# Mutating an antibody Fv against a ProP effector

Target, ProP effector from Niveibacterium (possibly a single domain): MFRAWQPLAIGVDKQLIALHPEFPVKALKTALLIHTRSLPYYRNMAKATQRFALDGSIAGEVTDQQRKYASEQIGEIQRKRAEARRAAEEAEKARKAEELRQQKLQLLVSKFGGDKT

Starting Fv: VH: QVQLQQSGPRLVRPSQTLSLTCAISGDSVSANGDGWSWIRQSPSRGLEWLGRTQVFELVFNDYAVSVKSRITVNPDTSRNQFTLQLNSVTPEDTALYYCARDIDEDNIFYFGGFEYWGQGTLVTVSS VL: QSALTQPASVSGSPGQSITISCTGTSSDIGGYDYVNWYQQHPDKAPKVLLYEVNQRPSGVSSRFSGSKSGNTASLTISGLQAEDQADYHCSSATDGIHVVFGGGTKLTVL

Predicted starting complex, target first:
């Protein structure tokens, strides 16, 4: 069910909590939030018509408004990831520039250091 | 105990940006995947949910359709707060603004359990 | 315009029971069990009374109960008391993602 990224039935959180009393409730809720806020899940939501219970049975619908929302979230996630990638690239570029500057300073120090022998 | 303390200007001129801050104590803006919302109240429209920010792997935001083109809600983990920015305000944006923790511990897919509320900030939009 | 319809006002005498309705559509109240009720006294922030249709938070009196049938949720206050005089708001999920409120109901205790 989760590996196929199928749209989940409303109330599936309660089913998971009841089935897995050995896990902290907050850990289950966090795992579901991560899953349902992911690109693969939104991509399926954007084209789906039905929701599924844990046993694989059909348990509700995906409405036009929900598909539209999912499509919008895909764009938002992709934009945020591109922004994060760009920021990481700029930080790496700045780090390498500082390393080069330090190397050049070391060469200057060794060049003008005193000769003892 | 979670406490929410609001701050920000109470008078904003038309076409400017309304900015409010909600400081959080007793919880973290970035912990547990909680949502953090802004809600406003006016005599003509009653309570109106405006938007939510949620921080875990990425920052996720959800906004009401009526304000989506003008609103930004941002978390600030370094100051343990979150902010509202509402651009291009008109007198129709005059309202009592609340921040709230947007959680129902039993609902993974649905927020809207506004258990903790800030004190409210009356913002007037006029010339 | 409120997405959910509540009566503008209701009244009752001490000791009576009253019911406040909240009507939406199959896309909100009818489709989900995520209906909340809030009590708001003058000059105060709203306080949650019920969540998930009928669940009471710790510290909320058992005089407050909730139900829903079809597209209509109901808040019932039994044994009405003077301090129950307040505004009451309902809210619901829409499509499991957004929150909408009713227009509010002013309860007057006679």
């Amino acid at each position: 069910m989760f590996r196929a990224w199928q749209p989940l039935a409303i109330g599936v959180d309660k089913q998971l909590i009841a089935l897995h009393p050995e896990f902290p409730v907050k850990a289950l809720k966090t795992a579901l939030l991560i899953h349902t806020r992911s690109l693969p899940y939104y991509r399926n939501m954007a084209k789906a018509t039905q929701r599924f219970a844990l046993d694989g049975s059909i348990a509700g619908e995906v409405t036009d408004q929900q598909r539209k929302y999912a499509s919008e979230q895909i764009g938002e996630i992709q934009r945020k990831r591109a922004e994060a990638r760009r920021a990481a690239e700029e930080a790496e570029k700045a780090r390498k520039a500082e390393e080069l500057r330090q190397q050049k300073l070391q060469l200057l120090v060794s060049k003008f250091g005193g000769d003892k022998t | 105990q979670v406490q929410l303390q609001q701050s920000g200007p109470r008078l904003v001129r038309p076409s400017q940006t309304l900015s409010l801050t909600c400081a959080i104590s007793g919880d973290s803006v970035s912990a547990n995947g909680d949502g953090w919302s802004w809600i406003r109240q006016s005599p003509s429209r009653g309570l109106e949910w405006l938007g939510r920010t949620q921080v875990f792997e990425l920052v996720f935001n959800d906004y009401a359709v009526s304000v989506k083109s003008r609103i930004t809600v941002n978390p600030d983990t370094s100051r343990n707060q979150f902010t509202l920015q509402l651009n291009s305000v008109t007198p129709e944006d005059t309202a009592l603004y609340y921040c709230a923790r947007d959680i129902d511990e039993d609902n993974i897919f649905y927020f809207g359990g506004f258990e903790y509320w800030g004190q409210g900030t009356l913002v007037t939009v006029s010339s | 315009q409120s997405a959910l319809t509540q009566p503008a006002s209701v009244s009752g005498s001490p000791g009576q029971s009253i019911t406040i309705s909240c009507t939406g559509t199959s896309s909100d109240i009818g489709g989900y069990d995520y209906v909340n009720w809030y009590q708001q006294h003058p000059d105060k922030a709203p306080k949650v009374l019920l969540y998930e249709v009928n669940q009471r938070p710790s510290g909320v009196s058992s005089r407050f109960s909730g139900s829903k049938s079809g597209n209509t949720a109901s808040l019932t206050i039994s044994g009405l008391q003077a301090e129950d005089q307040a505004d009451y708001h309902c809210s619901s999920a829409t499509d499991g993602i957004h929150v909408v409120f009713g227009g509010g109901t002013k309860l007057t205790v006679l």

The site was largely helical. It combined the target's basic K14, K26, K29, R37 and K80 and acidic D13 with hydrophobic surface from I10, L32, L33, Y69 and I77. Numbering is sequential along each chain, and binder residues are labelled VH or VL.

All structures and binding effects described here were predicted by computation, not measured. Each mutant was made from the baseline, the best design up to that point, and compared with it.

## 1. VH N to S at position 107

Per the model, this CDR-H3 mutation probably boosted affinity greatly. Asparagine had grazed target D13 and K29, while serine only brushed D13. No new contact explained the gain, though removing a poorly partnered amide may have helped. The mutant became the baseline.

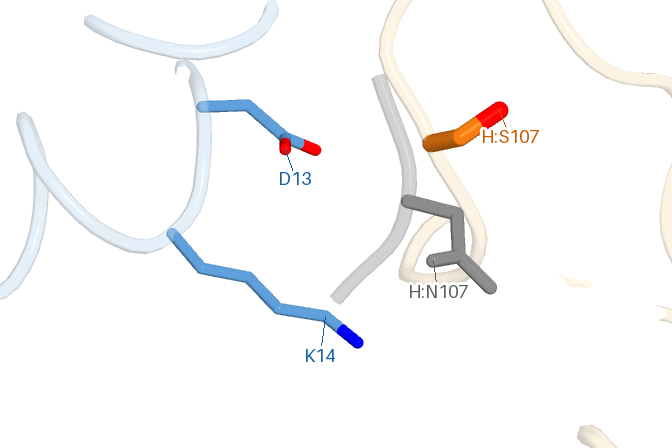
VH N (gray) to S (orange) at position 107, with target D13 and K14 in blue. Throughout, dashed lines are the polar contacts of just the one model drawn; the discussion ignores those that don't recur across predictions.

## 2. VL Y to N at position 32

This CDR-L1 mutant's predicted binding was far weaker than the baseline's. Tyrosine had rested against target I10 and hydrogen-bonded to Q66, whereas asparagine kept only the I10 contact, presumably lacking the reach for both. The pose shifted, and VH D34 lost its salt bridge to target K26. Tyrosine stayed.

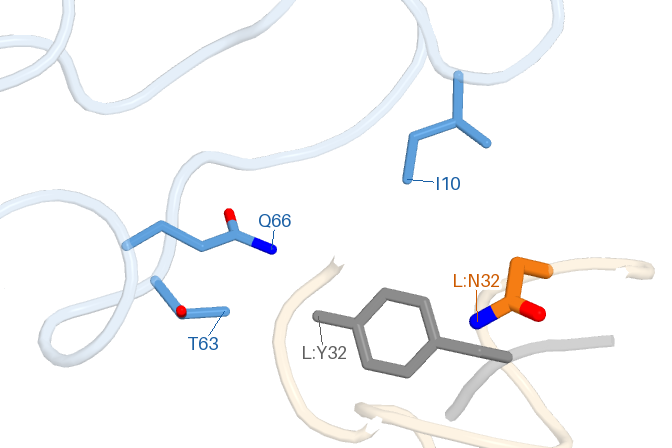
VL Y to N at position 32, with target I10, T63 and Q66.

## 3. VH D to K at position 104

With this CDR-H3 charge reversal, predicted engagement faded sharply. Aspartate had shared a backbone hydrogen bond with target K29, but lysine found no lasting partner. The Fv moved, gaining packing on target T30 and L33 while losing the salt bridge to K26. Repulsion from the target's lysines was a plausible cause, and aspartate was retained.

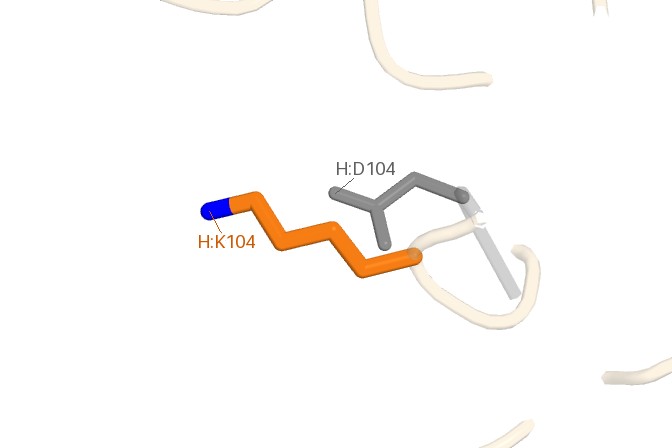
VH D to K at position 104, with the old binder laid onto the new pose.

## 4. VH F to E at position 60

In terms of modelled binding, this CDR-H2 mutation made the Fv far inferior to the baseline. The ring had lain against target R37 and I77, an arginine and an aliphatic residue that both suit an aromatic face. The mutant could not be placed reliably, so lost packing remained an inference. It was discarded.

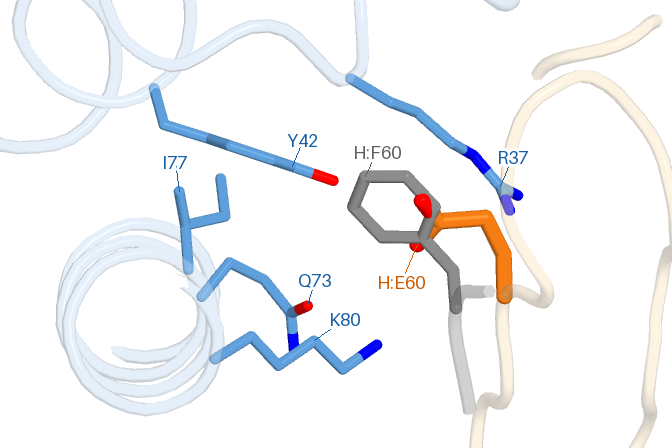
VH F to E at position 60, with target R37, Y42, Q73, I77 and K80.

## 5. VH I to R at position 108

When it came to this CDR-H3 mutation, computed binding got much worse. Isoleucine had nestled among target V12, D13, L32 and T36. No dependable pose emerged for arginine, whose long, charged side chain may have fitted this partly hydrophobic patch poorly. The baseline stood.

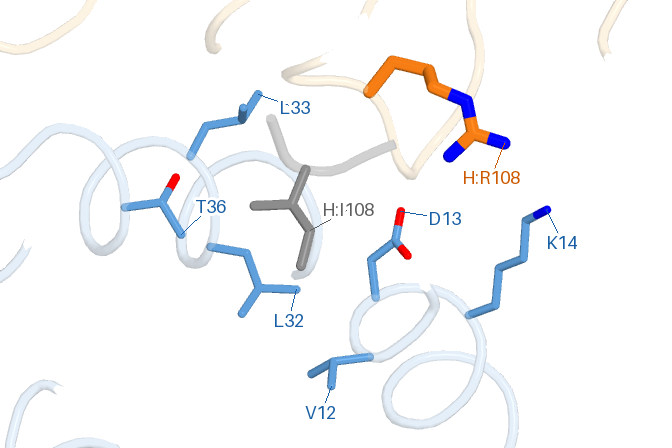
VH I to R at position 108, laid onto the earlier pose, with target V12, D13, K14, L32, L33 and T36.

## 6. VH S to D at position 107

Per the model, this mutation probably lowered affinity. Both residues made only glancing contact with target D13, but aspartate brought a like charge beside it. That repulsion may have outweighed new packing between VH L58 and target R81. The baseline kept serine.

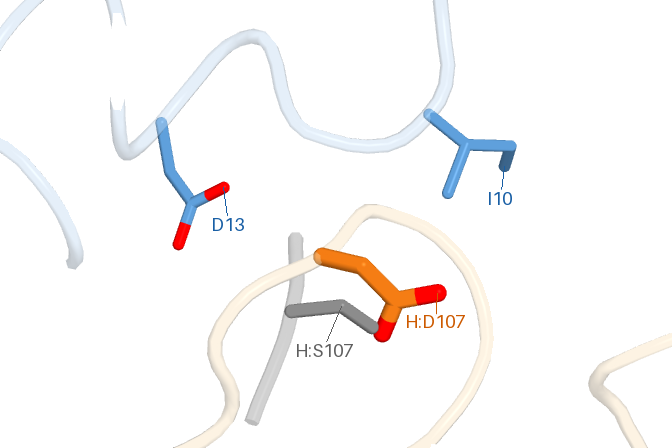
VH S to D at position 107, with target I10 and D13.

## 7. VH V to Q at position 59

This CDR-H2 mutant's predicted binding was on par with the baseline's. Valine and glutamine each made a backbone hydrogen bond to target K80, which suggested that the side chain mattered little. Valine was kept.

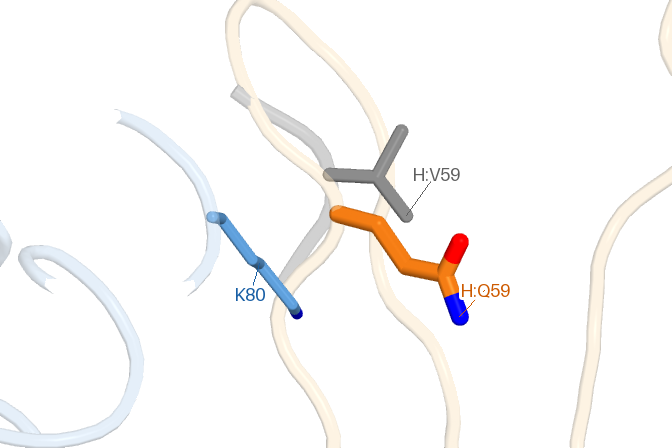
VH V to Q at position 59, with target K80.

## 8. VH D to E at position 104

This mutant's engagement with the target was predicted to remain about steady. Glutamate preserved the backbone hydrogen bond to target K29 and added packing against it, without evident benefit. Taken with the lysine mutant, this implied that charge mattered more than length. Aspartate remained.

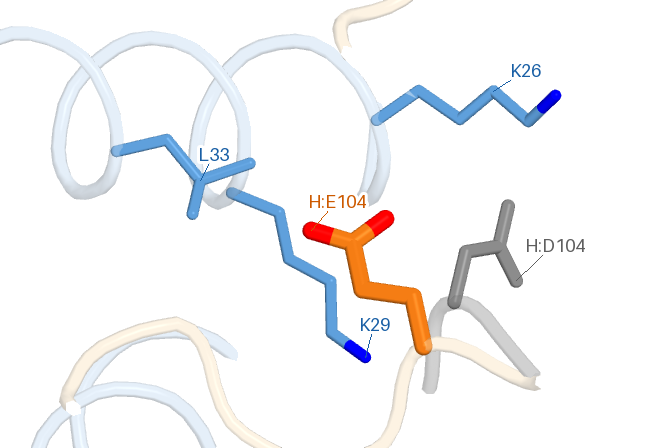
VH D to E at position 104, with target K26, K29 and L33.

## 9. VH N to W at position 61

For expected binding, this CDR-H2 mutation left the Fv far inferior to the baseline. Asparagine had only skimmed target Q73 and K80. Tryptophan's bulk may have crowded the interface or disturbed the loop, but without a trustworthy pose the contacts could not say. The mutant was dropped.

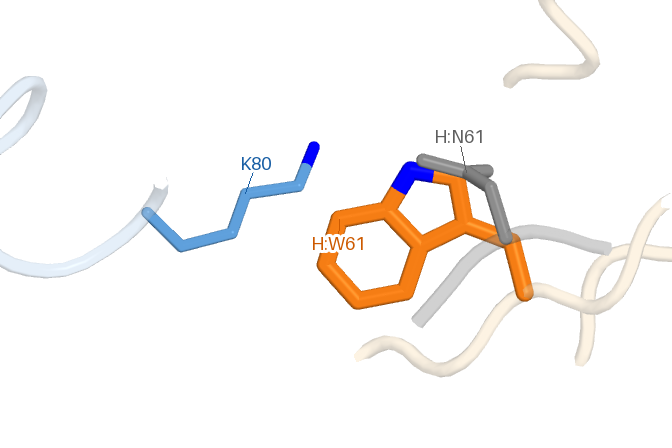
VH N to W at position 61, with target K80.

## 10. VH F to E at position 109

With this CDR-H3 mutation, predicted binding got far worse. In the baseline, phenylalanine had packed against target R51. Glutamate formed no salt bridge with that arginine and merely grazed target I10, while the bridge from VH D34 to target K26 disappeared. New packing of VL D95 on target Q66 apparently could not replace the ring, which was retained.

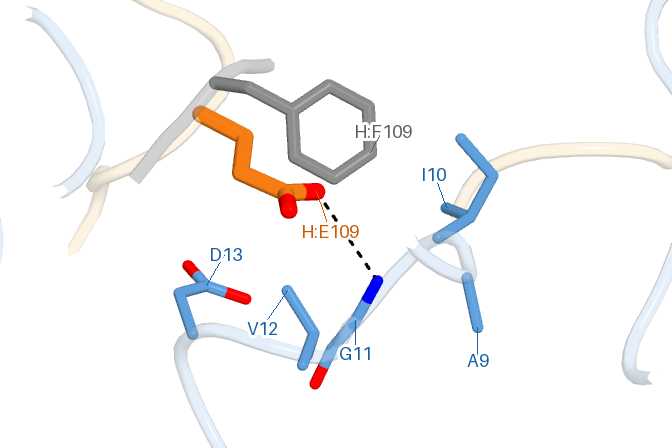
VH F to E at position 109, with the old binder laid onto the new pose and target A9 through D13 drawn.

## 11. VH I to F at position 108

According to the model, this mutation probably lowered affinity steeply. Isoleucine's packing on target V12, D13, L32 and T36 dwindled to a faint touch on T36, although VH D62 gained a salt bridge to target R37. Since both arginine and phenylalanine fared badly, compact shape seemed to matter beyond hydrophobicity alone. Isoleucine stayed.

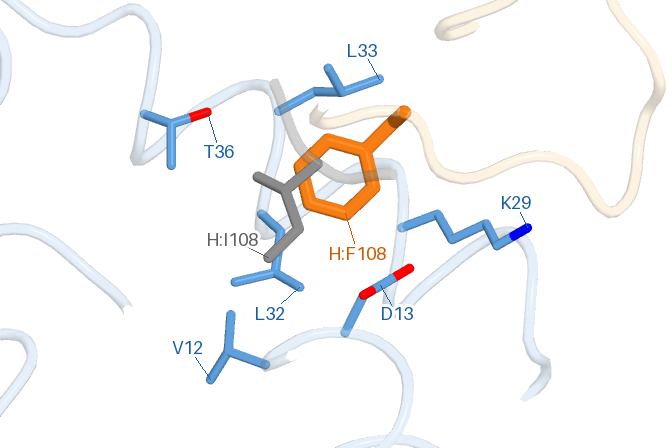
VH I to F at position 108, with target V12, D13, K29, L32, L33 and T36.

## 12. VH S to Y at position 107

This mutant's computed binding was stronger than the baseline's. Where serine had scarcely reached target D13, tyrosine made a backbone hydrogen bond to it and packed against D13, K29 and L32. VH N32 gained a backbone hydrogen bond to target K29, and VH D34 switched its salt bridge from target K26 to K29. The ring seemingly covered surface that asparagine, serine and aspartate had left unused. Tyrosine was carried forward.

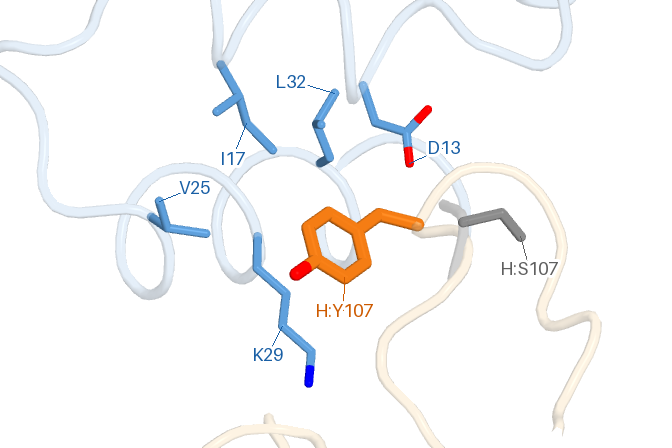
VH S to Y at position 107, with target D13, I17, V25, K29 and L32.

## 13. VH D to G at position 106

Modelled engagement faded in this CDR-H3 mutant. Aspartate had sat near the like charge of target D13, whereas glycine lightly touched K29. The pose shifted, and despite new salt bridges to target K26 and R37, the hydrogen bonds and K29 salt bridge gained with VH Y107 were lost. Glycine's flexibility may have loosened the loop. Aspartate was kept.

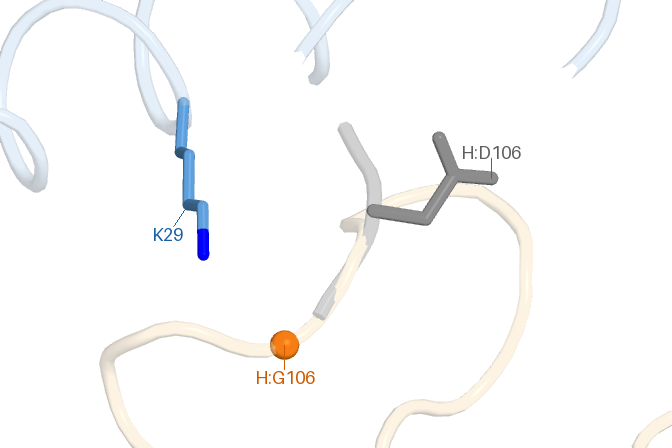
VH D to G at position 106, with the old binder laid onto the new pose and target K29 drawn.

## 14. VH F to L at position 56

In terms of predicted binding, this CDR-H2 mutation made the Fv superior to the baseline. Leucine kept the packing on target L33 and R37 but gave up I34. VH D62 gained a salt bridge to target R37, although the like-charged VH R52 also came close to that arginine. The smaller side chain may have let the region settle more comfortably. This mutant became the baseline.

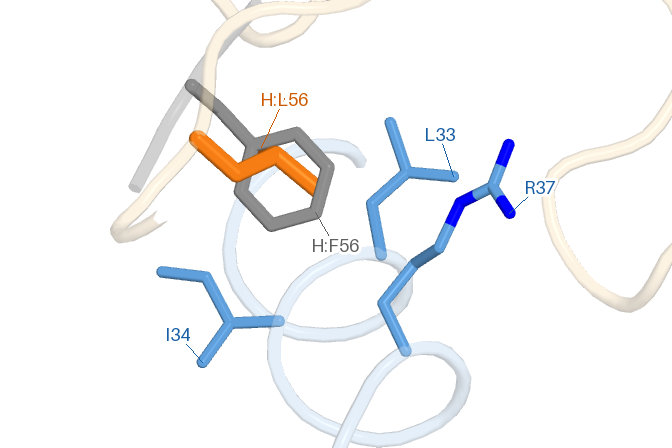
VH F to L at position 56, with target L33, I34 and R37.

## 15. VL I to M at position 97

As for this CDR-L3 mutation, computed binding stayed roughly where it was. Methionine matched isoleucine's packing on target Y69 and also reached Q66, but its greater flexibility may have offset the extra contact. Isoleucine remained.

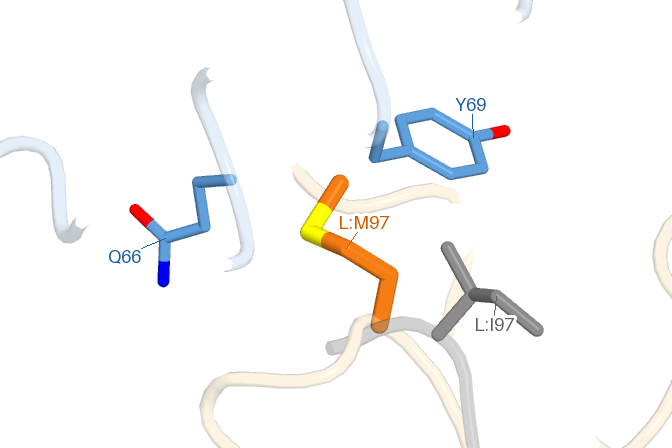
VL I to M at position 97, with target Q66 and Y69.

## 16. VH F to D at position 60

Per the model, this mutation probably cut affinity severely. The ring's packing on target R37 and I77 gave way to a marginal contact with R37. The Fv shifted, moving VH L56 from target L33 to K26 and breaking the hydrogen bond between VH Q54 and target R37. As with glutamate, an opposite charge seemed no substitute for packing. Phenylalanine stayed.

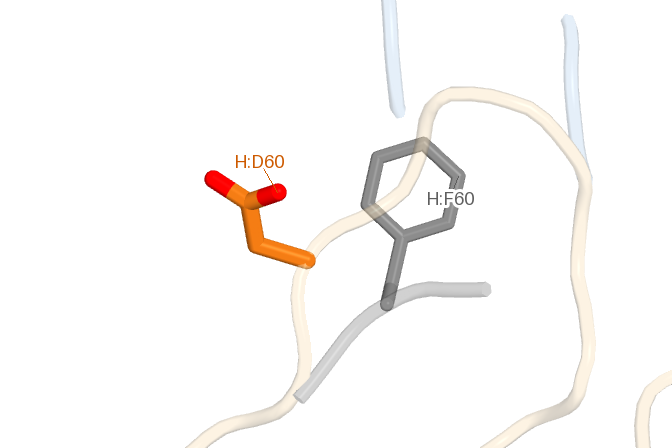
VH F to D at position 60, with the old binder laid onto the new pose.

## The resulting design

The best design was mutant 14: VH: QVQLQQSGPRLVRPSQTLSLTCAISGDSVSANGDGWSWIRQSPSRGLEWLGRTQVLELVFNDYAVSVKSRITVNPDTSRNQFTLQLNSVTPEDTALYYCARDIDEDYIFYFGGFEYWGQGTLVTVSS VL: QSALTQPASVSGSPGQSITISCTGTSSDIGGYDYVNWYQQHPDKAPKVLLYEVNQRPSGVSSRFSGSKSGNTASLTISGLQAEDQADYHCSSATDGIHVVFGGGTKLTVL

It differed from the start by VH N to Y at position 107 and VH F to L at position 56, and its predicted binding was far stronger.

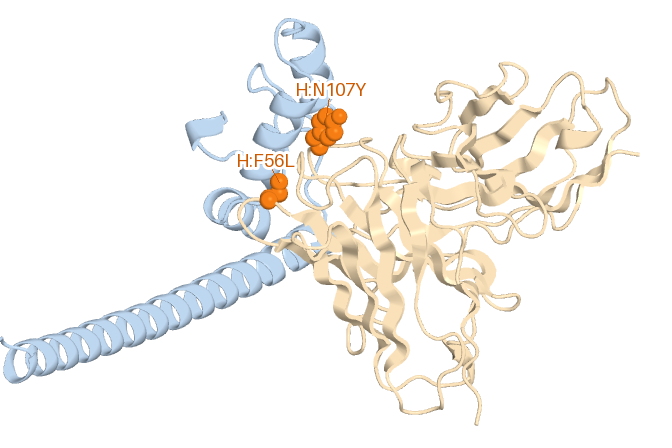
The whole final complex, with the target pale blue, the binder pale orange and side chains that differ from the start as orange spheres.

## What the target wanted from a binder

The predictions favored well-fitted packing from several loops. They called for aromatic rings at VH 60, against target R37 and I77, and at VH 109, along with a tyrosine at VL 32 spanning target I10 and Q66. At VH 107, tyrosine did best, reaching target D13, K29 and L32. Aliphatic residues were preferred over phenylalanine at two other positions: isoleucine at VH 108 and leucine at VH 56.

Around this packing, the predictions favored an acidic residue at VH 104, facing target K29. The final model also paired VH D34, VH D62 and VL E52 with target K29, R37 and K14, respectively, though those binder positions were never mutated. VH 59 and VL 97 each tolerated the one substitution tried.

The changes to avoid, according to the models, were acids in place of the rings at VH 60 and 109, a shorter side chain at VL 32, lysine at VH 104, extra bulk at VH 61 or 108, asparagine or aspartate at VH 107, and glycine at VH 106.